Target, a DUF4178 domain-containing protein from Acinetobacter: MIKATIMEPSRPLLKTICFTDSLGGCFRIAYFDKNGVPVLERWDEVHLDKSRIQSTSILVGADYKLVAYRTHLWNSQNKPLGSEDYKLVDDEFQLINRCVIEIYSPNDPIRRKDIWYDSNNNPRYMCIEENDNFKIYTPDGQEIDVEGYGVFFYENLKDFETIDEIVQQILKAATEKLLAG

Starting binder, 64 residues: GIDRDRFAFFLKASLKELFELAKKSKKQFVSVEFFITDDDGNVYSVELIYDKKKDKLEVFIKEL

Backbone model:
């Protein structure tokens, strides 16, 4: 599974600045909104043994303050190890979620597991790619109900005429379960 | 609560990136994730997961 994180729409991003290292990689990217305010910064740390940490610093909230970020971890063989979510609590960033990634051999019916833990190392949920299916499970192995965790499914996406139509369906569902008003 | 116009804005941007990623990737599953805050300062993660084979979108929303 390929995963990307964004904070602002690609079209309104007026400027992208990429900094490259001697390996030819872009190790820092800054994104700006339509008003020229920086809203996203990504940077990589590449170690001498070729292991790396990629940090995504996300400016959120009404004043574009950094209130949360995620790091992604790879080993020296370019295998993903996991990620960590940090949230600003009393002026200090605290680890609130940690993910451990398990990649299986091509012959295994399970291709990948992402196991998420809370700040106390208690499992919260896991995402499993198995036999052409992607499913989310509770720690005790029960498939997460759509109603229990704000999970929504939409089939036959090609039947929607516009992206705006899909957005409205998600907003309607989220309003009924998670959002005010 | 989360501002509806701001949420709609990030959803639209994320869906556009998700479908662009789906065009470029050979993987069956592609995903995009964003963070958003509510008026009380709670942070939510919104993950959009697209199954290219089944033409199915999954939206997973959780509080950090």
């Amino acid at each position: 599974m390929i995963k990307a994180t964004i904070m602002e729409p690609s079209r309104p991003l007026l400027k992208t600045i990429c900094f490259t290292d001697s390996l030819g990689g872009c190790f820092r990217i800054a994104y700006f909104d339509k008003n020229g305010v920086p809203v996203l910064e990504r940077w990589d740390e590449v170690h001498l043994d070729k292991s790396r940490i990629q940090s995504t610093s996300i400016l959120v909230g009404a004043d574009y303050k950094l209130v949360a970020y995620r790091t992604h971890l790879w080993n020296s063989q370019n295998k993903p190890l996991g990620s960590e979510d940090y949230k600003l609590v009393d002026d200090e960033f605290q680890l609130i979620n940690r993910c451990v990634i398990e990649i299986y051999s091509p012959n295994d019916p399970i291709r990948r597991k992402d196991i998420w833990y809370d700040s106390n190392n208690n499992p919260r949920y896991m995402c499993i790619e198995e036999n052409d299916n992607f499913k989310i499970y509770t720690p005790d192995g029960q498939e997460i109900d759509v109603e229990g965790y704000g999970v929504f499914f939409y089939e036959n996406l090609k039947d929607f005429e516009t992206i705006d139509e899909i957005v409205q369906q998600i907003l309607k569902a989220a309003t009924e379960k998670l959002l005010a008003g | 609560g989360i501002d509806r116009d701001r949420f709609a804005f990030f959803l639209k941007a994320s869906l556009k990136e998700l479908f662009e990623l789906a065009k470029k990737s050979k993987k069956q599953f592609v995903s995009v994730e964003f963070f958003i805050t509510d008026d009380d300062g709670n942070v939510y993660s919104v993950e959009l997961i697209y199954d290219k084979k089944k033409d199915k979108l999954e939206v997973f929303i959780k509080e950090l």

The site combined a β-sheet, an exposed strand edge and a neighboring helix of the target. The binder's third strand paired with target G150–L157, while its helix lay along target I163–L179. All structures and outcomes below are model predictions, untested by experiment. Each mutant of the binder was made from, and compared with, the baseline, the best design up to that point.

## Mutant 1: L57K+I61P

In the binder's third strand, L57 touched target Y154 and L157, and I61 touched target F152 and L178; both made backbone hydrogen bonds to the target. Swapping in L57K+I61P gave a far weaker predicted binder, with no reliable placement on the target. Lysine brings charge into a nonpolar contact and proline lacks the amide hydrogen used in strand pairing, so either could have been responsible.

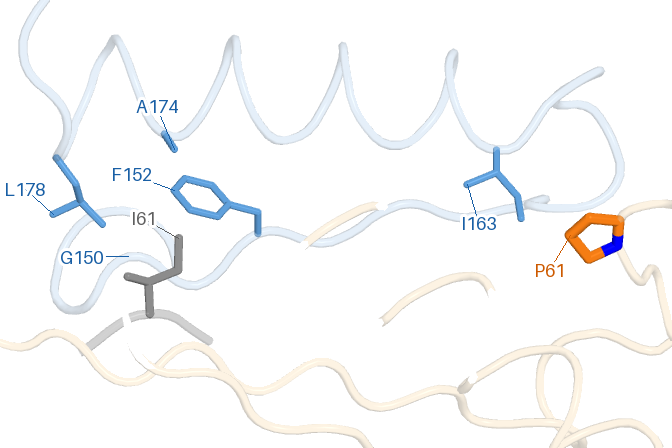
I61P, overlaid on the earlier pose near target G150, F152 and L178, with the old side chain gray, the new one orange and target residues blue. Each close-up shows one of several predicted models, with close polar atoms joined by dashes; the description keeps to bonds found in a majority of the models.

## Mutant 2: R6K+L15Q

In the binder helix, R6 only grazed target G61, whereas L15 rested against target I163 and I166. Following R6K+L15Q, the binder was expected to bind much less tightly. No dependable complex emerged. A polar glutamine between aliphatic side chains was the more plausible cause, although the mutations were not separated.

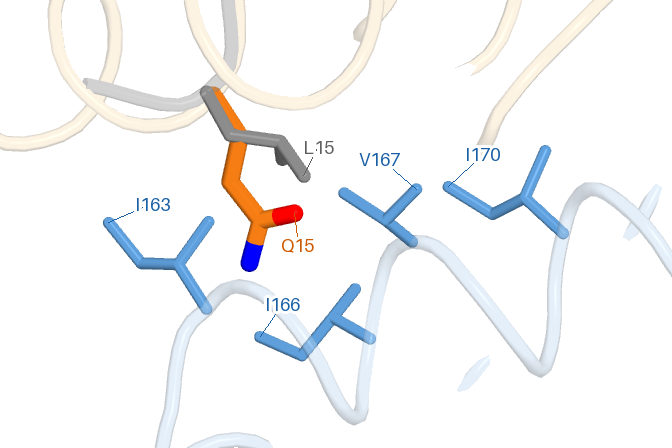
L15Q, overlaid on the earlier pose beside target I163, I166, V167 and I170.

## Mutant 3: L57F

Binder L57 contacted target Y154 and L157 and paired with the Y154 backbone. Next to the baseline, L57F was predicted to bind worse. The ring touched target L157, I166 and I170, but the Y154 pairing disappeared, as did a backbone bond between binder D55 and target L157. The extra bulk probably pushed the strands apart.

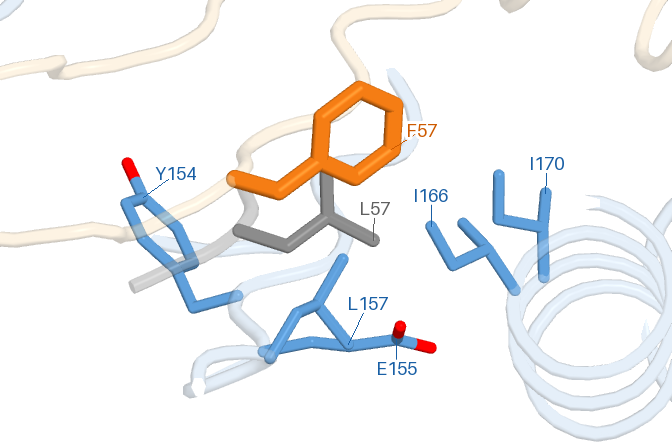
L57F with target Y154, L157, I166 and I170.

## Mutant 4: A8V

A8, in the binder helix, lightly brushed target V167 and L171. Our calculations indicated that A8V strongly disfavored complex formation. The binder could not be positioned with confidence. Alanine's slight contact may have concealed a tight space, and β-branched valine also suits helices less well.

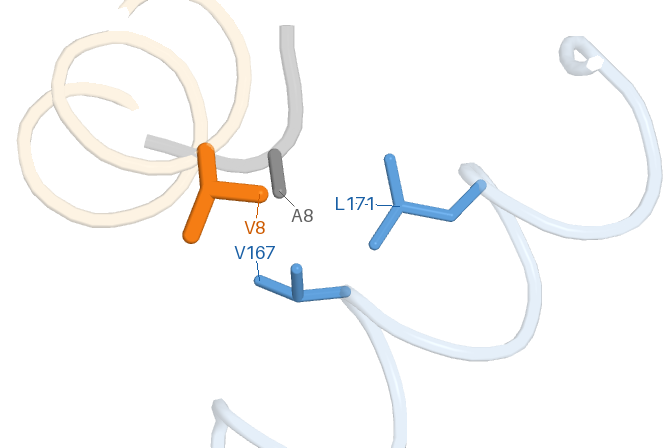
A8V with target V167 and L171.

## Mutant 5: A13G

Binder A13, also helical, touched target P9. Swapping in A13G left predicted binding about level with the baseline. Glycine made no persistent target contact, suggesting that the lost methyl group had contributed little. The starting design remained the baseline.

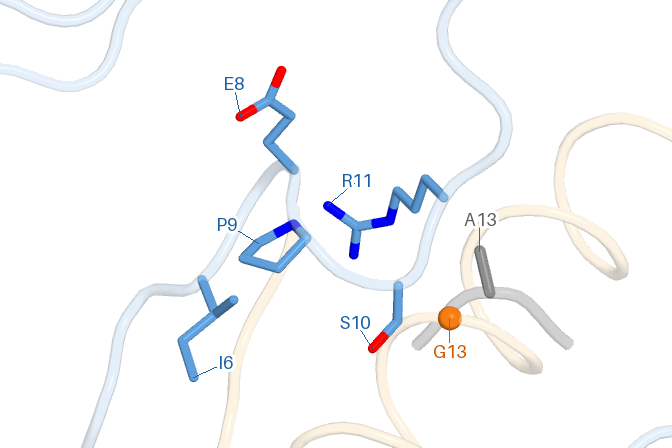
A13G near target E8, P9 and S10.

## Mutant 6: E33D

E33, in the binder's first strand, formed salt bridges with target K3 and R70 and backbone bonds with target A4 and I6. Following E33D, the binder was expected to bind about as tightly as the baseline. Aspartate retained only the R70 bridge among these and added a hydrogen bond to target H72. Keeping an acid near R70 may have sufficed. The mutation was not retained.

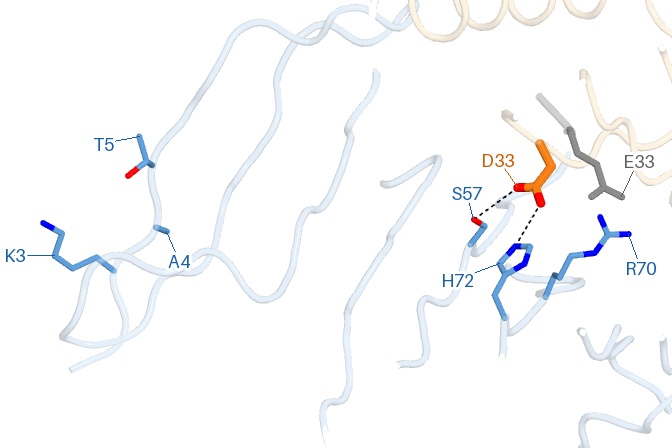
E33D with target K3, R70 and H72.

## Mutant 7: F60W

F60, in the binder's third strand, lay against Y125, I136 and V151 on the target sheet. Next to the baseline, F60W bound better in the predictions. Tryptophan kept the V151 contact and reached target C127 and F134, so the larger ring probably covered this broad hydrophobic patch more fully. F60W became the baseline.

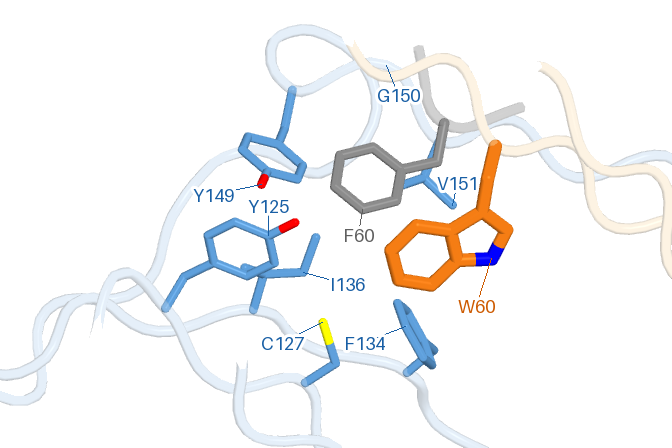
F60W with target Y125, C127, F134, I136 and V151.

## Mutant 8: E17I+K62N

In this baseline, the binder's helical E17 had no lasting target contact. Its third-strand K62 bridged to target D85 and touched target W116, although it sat near the like-charged target R70. Our calculations indicated that E17I+K62N disfavored complex formation. Isoleucine reached target Y31, while asparagine only skimmed target Y125 and Y149. Losing the lysine's contacts may have outweighed any relief from repulsion, but neither mutation was examined alone.

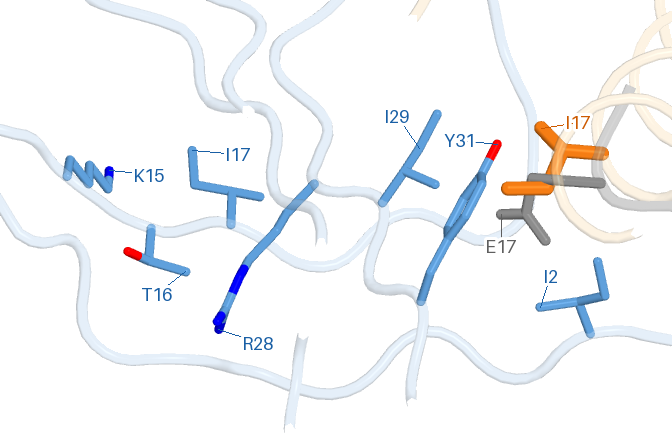
E17I with target K15, I17, I29 and Y31.

## Mutant 9: D55Y+I61M

D55, opening the binder's third strand, nestled against target N156–K158 and hydrogen-bonded to the L157 and K158 backbone. Binder I61 paired with target G150 and touched target L178. Swapping in D55Y+I61M produced a weaker predicted binder. Methionine preserved both contacts and added target F152, whereas tyrosine kept only a backbone bond to L157. Loss of the aspartate's hydrogen bonds was a likely cause, though methionine may have contributed.

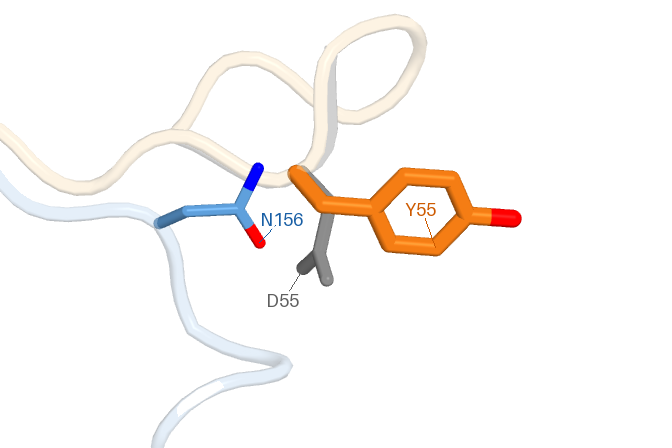
D55Y near target N156, with the old binder overlaid on the new pose.

## Mutant 10: K16D

K16, in the binder helix, leaned on target I163. Following K16D, computed binding was about as tight as before. Aspartate contacted target R11 instead. Tolerance of a charge reversal suggested a peripheral position, and the baseline was unchanged.

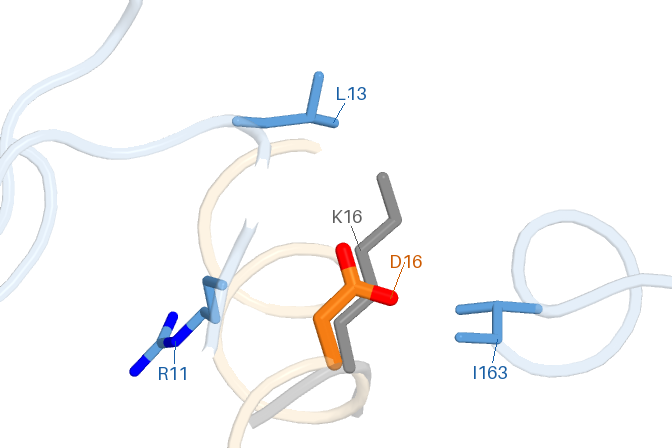
K16D with target R11, L13 and I163.

## Mutant 11: F9Y

The binder's helical F9 touched target F32 and D33. Next to the baseline, F9Y was predicted to bind about equally well. Tyrosine made only glancing contact with target L13, L14 and D33, so the hydroxyl apparently offered no net benefit. F9 was kept.

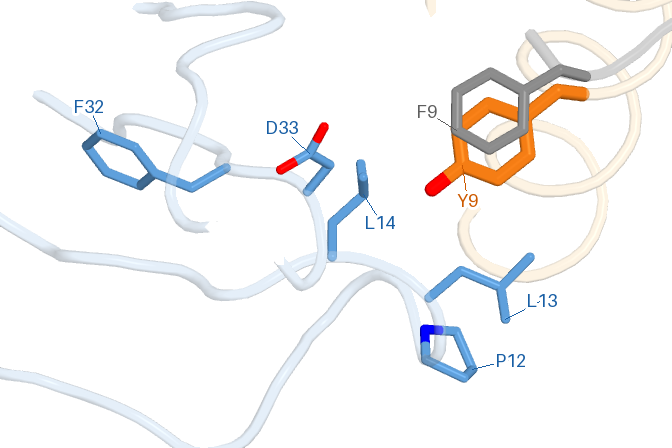
F9Y with target L13, L14, F32 and D33.

## Mutant 12: L11P

L11, midway along the binder helix, sat against target V167 and I170. Our calculations indicated that L11P strongly disfavored complex formation. No trustworthy binding arrangement was found. Proline probably both disrupted the helix and removed a hydrophobic anchor.

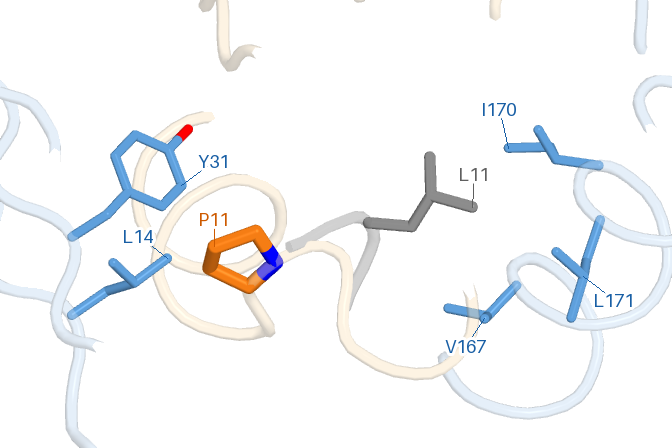
L11P, overlaid on the earlier pose beside target V167, I170 and L171.

## Mutant 13: I61F

Binder I61 joined the target G150 backbone and contacted target L178. With I61F swapped in, the binder ended up weaker in the predictions. Phenylalanine kept both interactions and additionally touched target G150, F152 and A174, so the contacts did not explain the decline. Isoleucine's β-branched shape may have suited this strand position better.

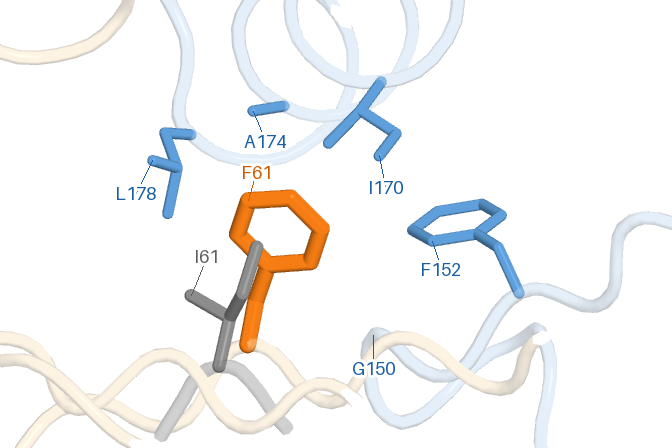
I61F with target G150, F152, A174 and L178.

## Mutant 14: K16D+E58R

The binder's helical K16 touched target I163, and its third-strand E58 touched target F153. Following K16D+E58R, the binder was expected to bind more tightly. D16 scarcely met I163, but R58 formed a salt bridge with target E129 and lay across target F134, V151 and F153. Binder K56 also gained a bridge to target E155. Because K16D alone had been neutral on the same baseline, E58R was the probable source of the gain, offering a long chain to the hydrophobic surface and a positive tip to the acid. Both mutations entered the baseline.

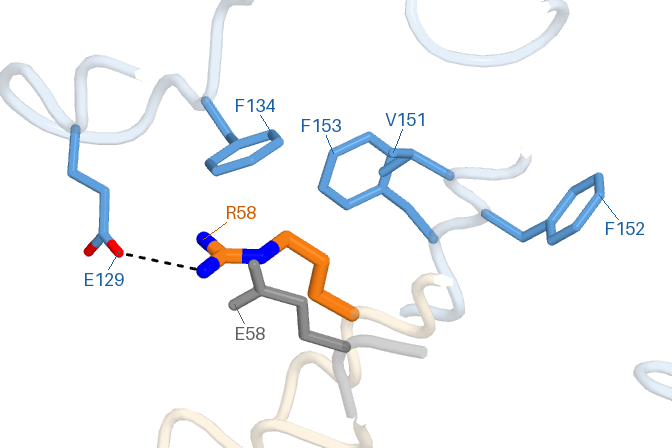
E58R with target E129, F134, V151 and F153.

## Mutant 15: K54R

K54, in the loop before the binder's third strand, formed a salt bridge with target D132. Next to the baseline, K54R was modelled as binding about equally well. Arginine maintained the bridge and lay closer against D132, suggesting that either positive side chain served. The mutation was not carried forward.

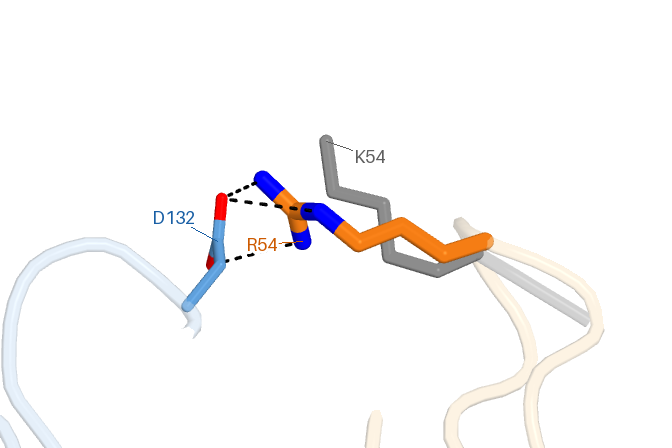
K54R with target D132.

## Final design and target preferences

The best design carried K16D+E58R+F60W. It was predicted to bind far better than the starting binder, with a confidently modelled interface.

Final sequence: GIDRDRFAFFLKASLDELFELAKKSKKQFVSVEFFITDDDGNVYSVELIYDKKKDKLRVWIKEL

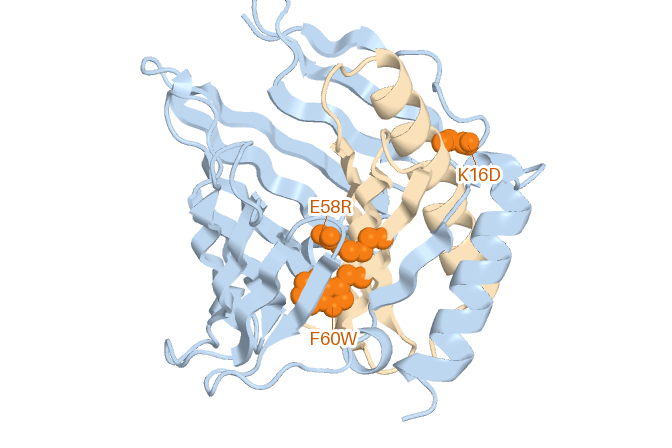
The whole final complex, with the target pale blue, the binder pale orange and side chains differing from the start as orange spheres.

The predictions favored a binder strand paired along target G150–N156. On one face, tryptophan at binder position 60 covered the patch around target C127 and F134, and arginine at 58 reached target E129. On the other, leucine at 57 and isoleucine at 61 were preferred to phenylalanine. Aspartate at 55, bonding to the target backbone, and lysine at 62 appeared worth keeping, although both were changed only in double mutants.

Against the target helix, the predictions favored a small residue at binder position 8 and nonpolar side chains such as leucine at 11 and 15. Positions 9, 13 and 16 tolerated the changes tried, as did 33 and 54 with their charges preserved. The poorest predicted binders carried proline in the interface helix or strand, polar groups in the hydrophobic seam, or added bulk at position 8.